# Shaping a minibinder against a bacterial plasmid stabilization protein

The starting design, an 84-residue minibinder, laid its helix across the strands of the target, a bacterial plasmid stabilization system protein. All structures and outcomes described here were computed, and none was measured.

Target sequence: MKWSHTRRSRRDYDTAPSTVQAAFEKQLQLLLKDPHHPSLRTKKYQGADNIWQARVNRDWRFYFLIEANVYTILAIIPHPK

Starting binder: EYYKDKDGLIYEGKASKTDDGISIIVTLKDKNGNPVAEYDKKKNEFKEYKAPVSKSIKKHILMLADIFEYLIEKGAKSIKFKFQ

Predicted structure:
């Protein structure tokens, strides 16, 4: 599997705290190796649009598409409260 | 009173390509289906119908609108979704 940023997710990454940046990089490597790894808590964002959510850390999530053999990162943001 | 994520809120979205741009509406509803908030990305207008939503909920609504814009720009003709 390959991966890419969107314009938004690149901006999200660049403006996130350094601890979130490091956690995202670790979680992205897990996604590439094993999308079912329990640390990711991968789930389909409800609906028919093939949008997925995974965990960055306790407070942060990232969103992605799975198209062919590419994970396209859509956003990296705090979980809603 | 504030709406918080734990209130069982439902995110709904509609997006489509039109002749004059991309139409994106993200609607937040309570568990009974009543509108709580709505974002119209084309107008950049955020409405709260009864009480404010938390900052994190608003951020999530705005993020969904950006995701839908990306999908339409990539070639989707229309999008409907529902998320809780």
């Amino acid at each position: 599997m390959k991966w890419s940023h969107t314009r938004r997710s690149r901006r999200d990454y660049d403006t996130a705290p350094s601890t979130v940046q490091a956690a995202f990089e670790k979680q992205l490597q897990l996604l590439l190796k094993d999308p079912h790894h329990p640390s990711l808590r991968t789930k389909k964002y409800q609906g028919a649009d093939n949008i997925w959510q995974a965990r960055v850390n306790r407070d942060w999530r990232f969103y992605f598409l799975i198209e062919a053999n590419v994970y396209t990162i859509l956003a990296i943001i705090p979980h809603p409260k | 009173e504030y709406y918080k994520d734990k209130d069982g809120l439902i995110y709904e979205g509609k997006a489509s390509k039109t002749d004059d741009g991309i139409s994106i509406i993200v609607t937040l509803k309570d568990k009974n289906g009543n509108p709580v908030a709505e974002y119209d990305k084309k107008k950049n207008e955020f409405k709260e119908y009864k009480a404010p939503v938390s900052k994190s909920i608003k951020k999530h609504i705005l993020m969904l609108a950006d995701i839908f814009e990306y999908l339409i720009e990539k070639g989707a003709k229309s999008i409907k979704f529902k998320f809780q």

Along the binder's helix, H60, M63, I67, Y70 and L71 covered a largely hydrophobic surface, while D66 formed a salt bridge with target R8. Binder D5, S54 and S56 gathered around target P80 and K81, and binder F81 and F83, on a strand, rested against target Y45. Each variant was built on the best design so far, the baseline, and compared with it.

## The helix and its flanking contacts

According to the prediction, D5E, D66L and F83A probably left the binder holding the target far less tightly. The pose changed, and binder positions 5 and 83 lost steady contact. L66 found target Y63 and A75, but a leucine could not keep the salt bridge to target R8. Any of these losses could have contributed.

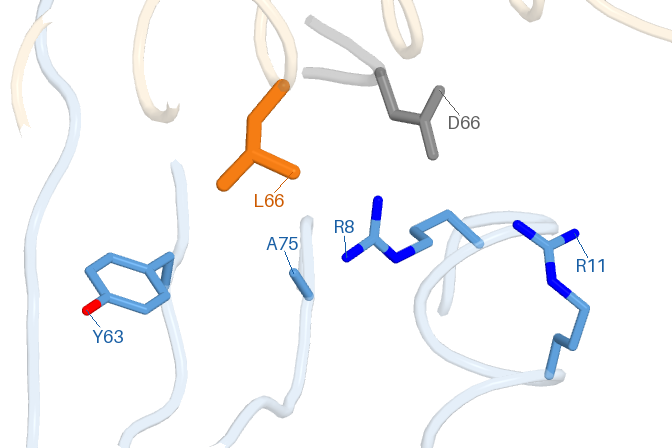
D66L is shown with target R8, R11, Y63 and A75, with the old side chain gray, the new one orange and the target's residues blue. Only one of the repeated predictions is pictured each time, with dashes for its possible hydrogen bonds; the discussion ignores those that don't recur across predictions.

With D5N and H60E in place, the binder was predicted to bind about as well as before. E60 hydrogen-bonded to target Y45 and Q46, and binder D66 gained a salt bridge to target R11. Meanwhile, N5 only grazed target K81, and binder S54 and S56 lost their bonds to its backbone. Gains and losses may have cancelled, and the starting design remained the baseline.

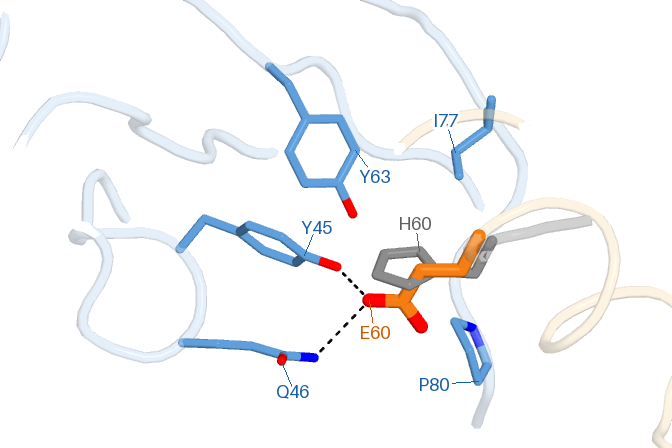
H60E is shown with target Y45, Q46, Y63, I77 and P80.

The binder bearing I57T, L64K and I67Q was predicted to engage the target far less tightly, and no reliable pose emerged. Binder I67 had lain against target L74, whereas I57 and L64 had made only glancing contact. Placing polar groups at all three positions plausibly spoiled the helix's hydrophobic face or its fit within the binder.

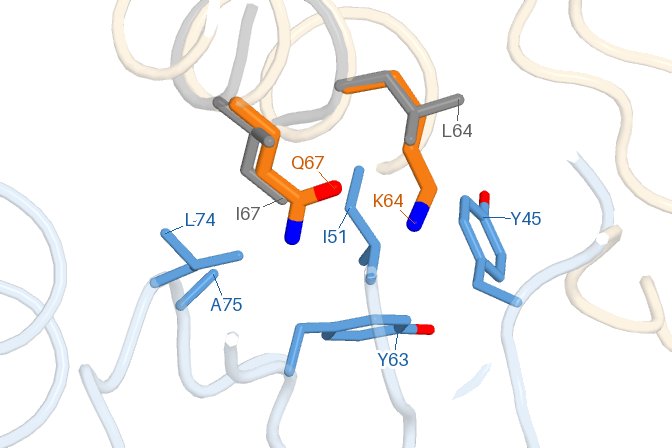
I67Q and L64K, laid onto the earlier design's pose, are shown with target Y45, I51, Y63, L74 and A75.

H60N and M63F together gave far weaker predicted binding, leaving the binder's placement uncertain. H60 had hydrogen-bonded to target Y45, and binder M63 had nestled among target R8, Y63, A75 and I77. A rigid ring may have fitted poorly where flexible methionine had lain, though the change at position 60 could also have mattered.

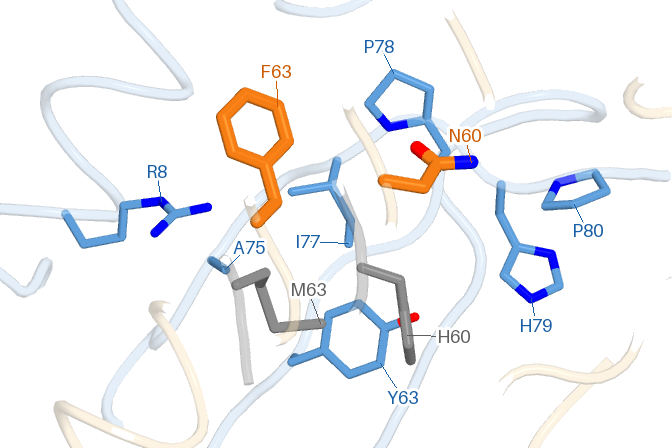
M63F and H60N are shown with target R8, Y63, A75, I77 and P80.

With K14E, K59E and H60Y in place, the binder plausibly bound better, by the computed comparison. Y60 kept the hydrogen bond to target Y45 and the contact with target P80, roles suited to a ring with a polar tip. E59 brushed target I77, E14 made no steady contact, and binder F81 left target Y45. Binder D66 added a salt bridge to target R11, as it had in the H60E variant without net benefit. Replacing lysines with glutamates may have suited the basic target, but no substitution was tested alone. All three entered the baseline.

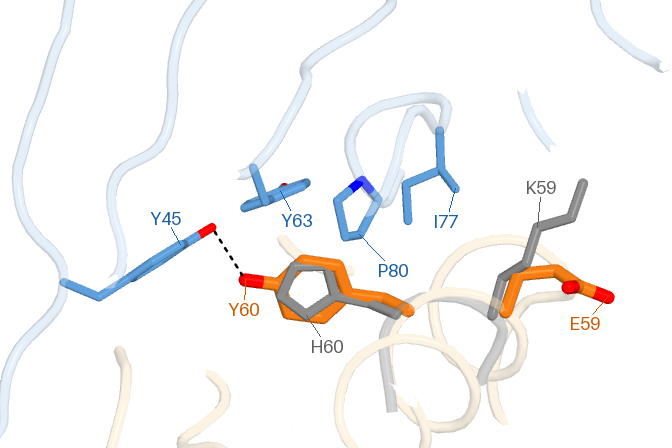
H60Y and K59E are shown with target Y45, Y63, I77 and P80.

The binder bearing I67Y and F68Y was expected to hold the target far less tightly than this new baseline. Y67 reached target I51 and L65 as well as L74, but Y68 lost the phenylalanine's contact with I51. The pose shifted, and binder D5 and S54 lost their bonds to the backbone of target K81. The added bulk may have displaced the helix at a cost that new contacts could not repay.

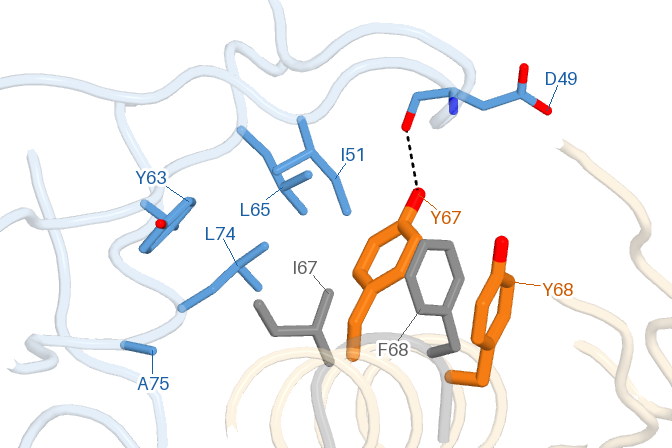
I67Y and F68Y are shown with target D49, I51, Y63, L65 and L74.

## The helix center and the target's C-terminal end

D5S, Y60K and M63S probably weakened binding greatly, since the prediction found no dependable pose. Serine was too short to fill methionine's place against target Y63, A75 and I77, and lysine lacked the ring that had met target P80. Lost hydrophobic contact was a likely cause.

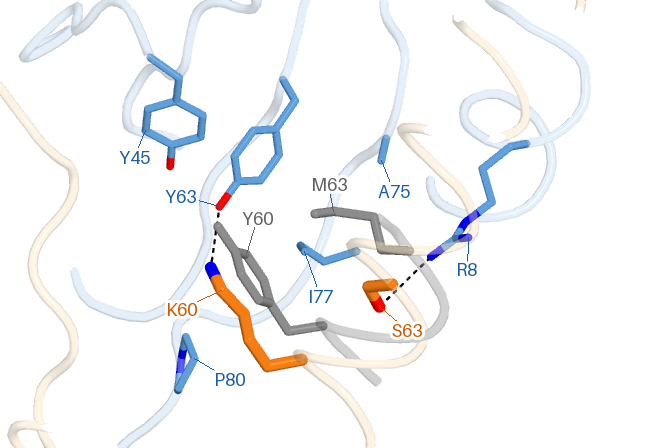
M63S and Y60K are shown with target R8, Y45, Y63, A75, I77 and P80.

With D5E and M63L in place, modelled binding was far worse, and the complex could not be placed with confidence. Both changes looked conservative. However, leucine branches where methionine is slender, and glutamate is longer than the aspartate that had lain against target P80 and K81. Shape may have mattered at either site.

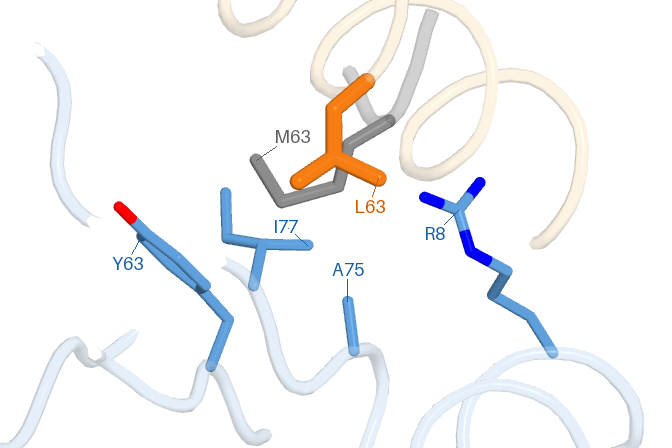
M63L is shown with target R8, Y63, A75 and I77.

The binder bearing D5S and K74R was predicted to engage the target about as tightly as the baseline, which was retained. S5 hydrogen-bonded to the backbone of target P80 and K81, R74 preserved the salt bridge to target E67, and binder L71 slipped off target I51. Position 5 apparently did not need a charge, which cast suspicion on Y60K and M63S in the earlier D5S variant.

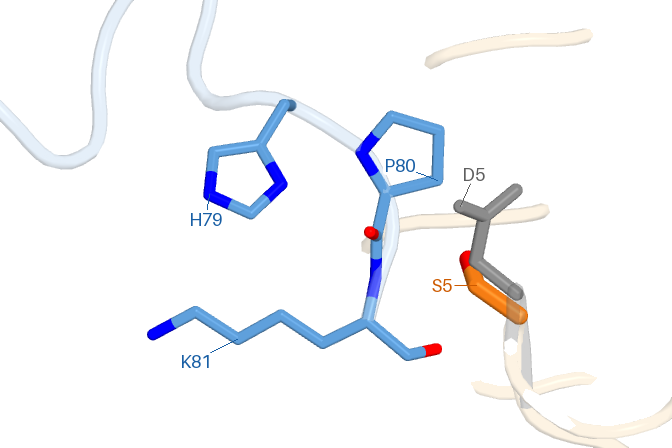
D5S is shown with target H79, P80 and K81.

D5N, D66N and F83L made predicted binding far weaker, with no trustworthy pose. Neutral N66 could not reproduce the salt bridges to target R8 and R11, and L83 removed the aromatic ring beside target Y45. Because D5N had been tolerated alongside H60E, the other two were the likelier causes.

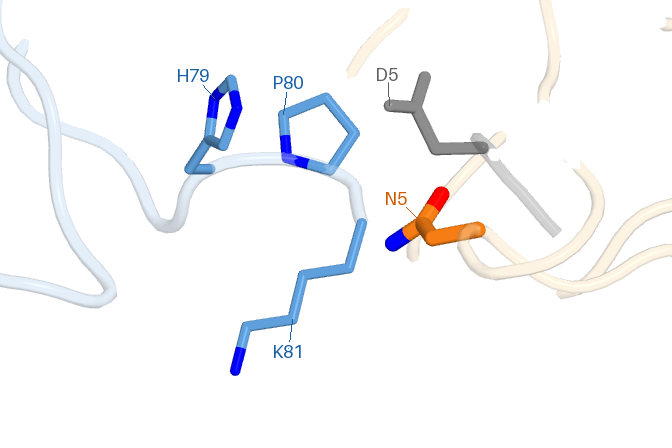
D5N is shown with target H79, P80 and K81.

With Y60L, F81K and F83K in place, the binder was computed to bind far worse. L60 could not hydrogen-bond to target Y45 and scarcely reached it or P80. Binder K83 still lay against target Y45, while the lysine at binder position 81 only skimmed target D49. Binder E73 gained a salt bridge to target R7, but D5, S54 and S56 lost their bonds to target K81. Removing the aromatic rings appeared to loosen even distant parts of the interface.

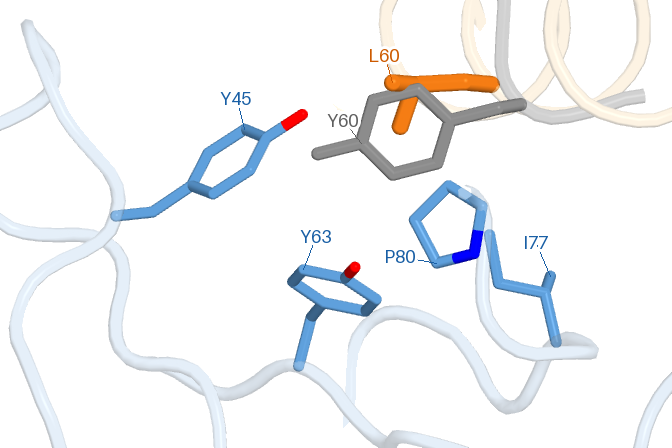
Y60L is shown with target Y45, Y63, I77 and P80.

## Around target I51 and the edges of the interface

The binder bearing S16V and F68H was predicted to engage the target more tightly, and both substitutions joined the baseline. H68 lay against target I51, as phenylalanine had, and position 16 made no steady contact before or after. The contacts therefore did not explain the gain. Valine may have favored the binder's strand, or histidine may have suited a partly exposed edge.

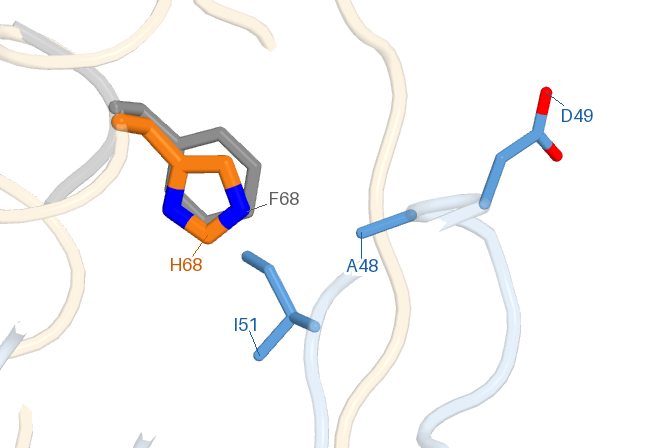
F68H is shown with target A48, D49 and I51.

V36I, E59K and L62P probably left the binder much weaker, judging by the prediction. Position 36 stayed off the interface, while positions 59 and 62 lost light touches on target I77 and R8, respectively. Such small losses explained little. Proline, which cannot donate a backbone hydrogen bond, may have distorted the helix, and K59 restored a positive charge near a basic surface.

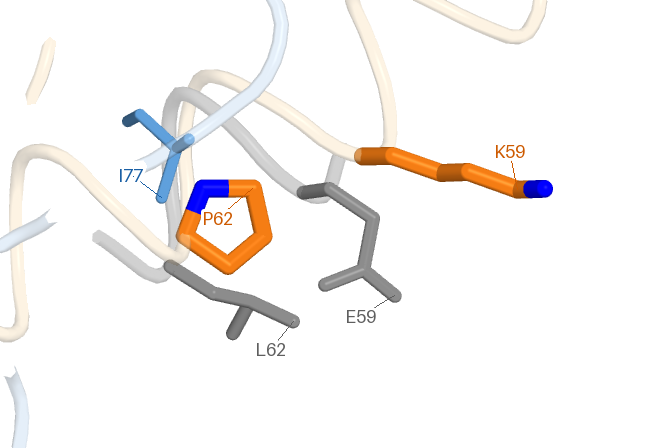
E59K and L62P are shown with target I77.

With F81Y and K82E in place, the binder was expected to bind worse. Binder Y81 pressed against target G47, A48 and I51, where phenylalanine had only grazed G47, and E82 stayed marginal, near target Q46 and G47. The added contact did not account for the decline, although burying a hydroxyl without a partner could have carried a cost.

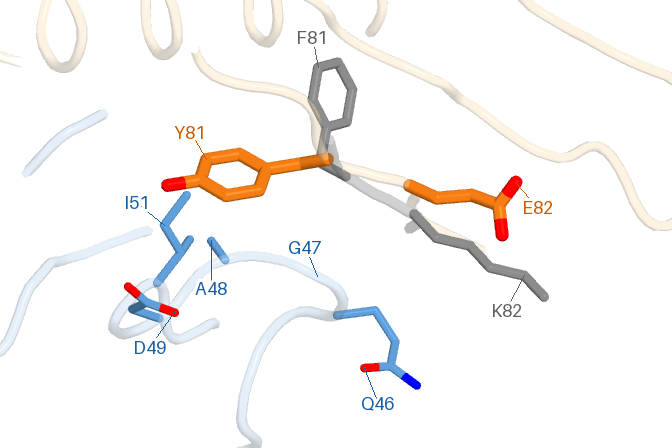
F81Y and K82E are shown with target Q46, G47, A48, D49 and I51.

The binder bearing S54P, L62F and L71F held the target less tightly in the model. F71 added target D49 to leucine's contacts with I51 and L65, and the backbone of F62 hydrogen-bonded to target R8. However, P54 lost touch with target K81, binder S56 lost its bond to that residue, and binder K74 parted from target E67. These polar losses may have outweighed the gains, which included a salt bridge from binder E73 to target R7.

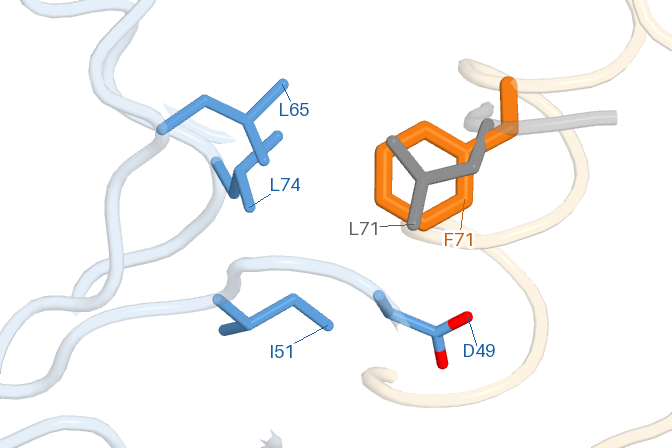
L71F is shown with target D49, I51, L65 and L74.

## The start of the helix and target P80

D5Y and S56L probably weakened binding, as computed. Y5 met target P80 instead of K81, and binder Y60 gained contact with target I77. L56 lay against target P78, giving up serine's contact with P80 and its hydrogen bond to the backbone of K81.

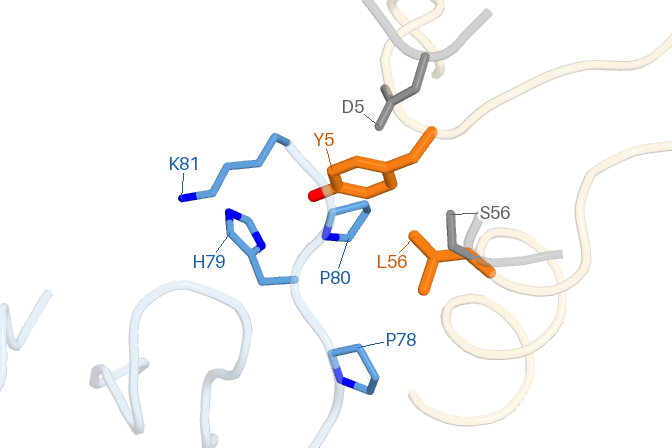
D5Y and S56L are shown with target P78, H79, P80 and K81.

With S56L and E59D in place, predicted binding was also worse. L56 again moved to target P78, while D59 only brushed target R8 and I77. S56L was never tested alone, but the repeated result suggested that a small hydroxyl suited this exposed backbone better than a hydrophobic side chain.

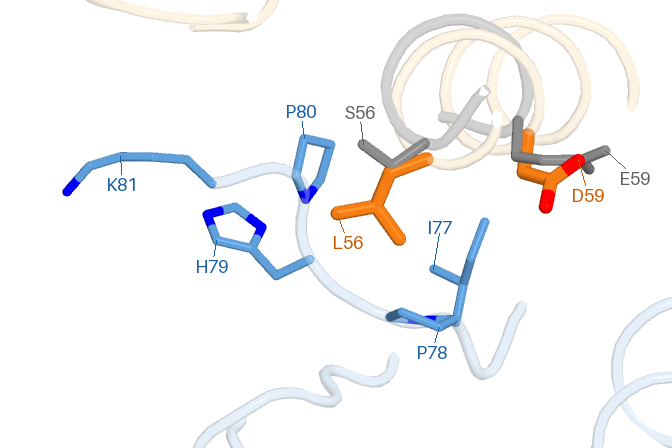
S56L and E59D are shown with target I77, P78, H79, P80 and K81.

## The length of the helix

The binder bearing M63K, L71V and K74P was predicted to engage the target far less tightly, and no convincing pose was found. K63 brought a positive charge to a hydrophobic site beside target R8. V71 shortened the side chain that had reached target I51 and L65, and P74 removed the partner of target E67 while threatening the helix. Each was a plausible cause.

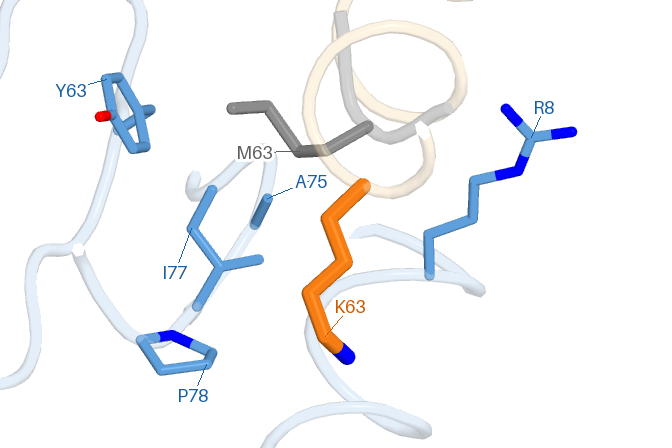
M63K is shown with target R8, Y63, A75, I77 and P78.

## What the target favored

The best design carried K14E, S16V, K59E, H60Y and F68H. Its modelled interface was confident, and its predicted binding was far better than that of the starting design.

Final binder: EYYKDKDGLIYEGEAVKTDDGISIIVTLKDKNGNPVAEYDKKKNEFKEYKAPVSKSIKEYILMLADIHEYLIEKGAKSIKFKFQ

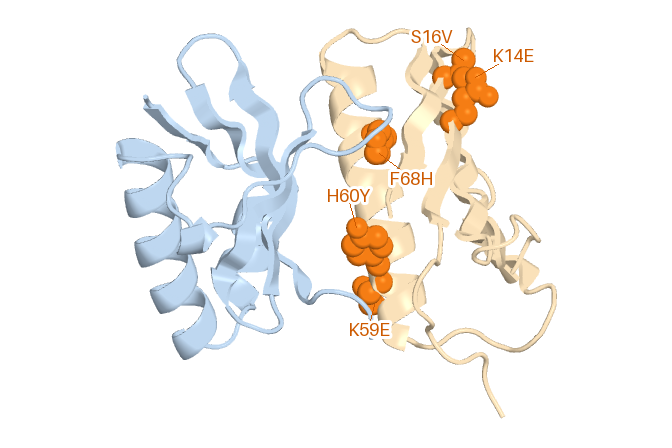
The whole final complex is shown with the target pale blue, the binder pale orange and the side chains that differ from the start as orange spheres.

The predictions favored an intact helix with closely fitted hydrophobic side chains: binder M63 against target Y63, A75 and I77; I67 and L71 over target I51, L65 and L74; and Y70 against target T6, T72 and L74. Every variant replacing binder M63 lost a reliable pose, although each carried other substitutions.

Around this core, they favored a side chain able to hydrogen-bond at binder position 60, in the end a tyrosine against target Y63 and P80. They also favored an acid at 66 for target R8, a base at 74 for target E67, serine at 56 for the backbone of target K81, and phenylalanine at 83 beside target Y45. Aspartate or serine served at 5, and the best design had glutamate at 59 and histidine at 68.

Predicted binding fell in variants with proline in the helix, added bulk at binder positions 56, 67 or 71, or lysine in place of hydrophobic residues. Additional contacts were a poor guide when they came at the expense of established hydrogen bonds and salt bridges.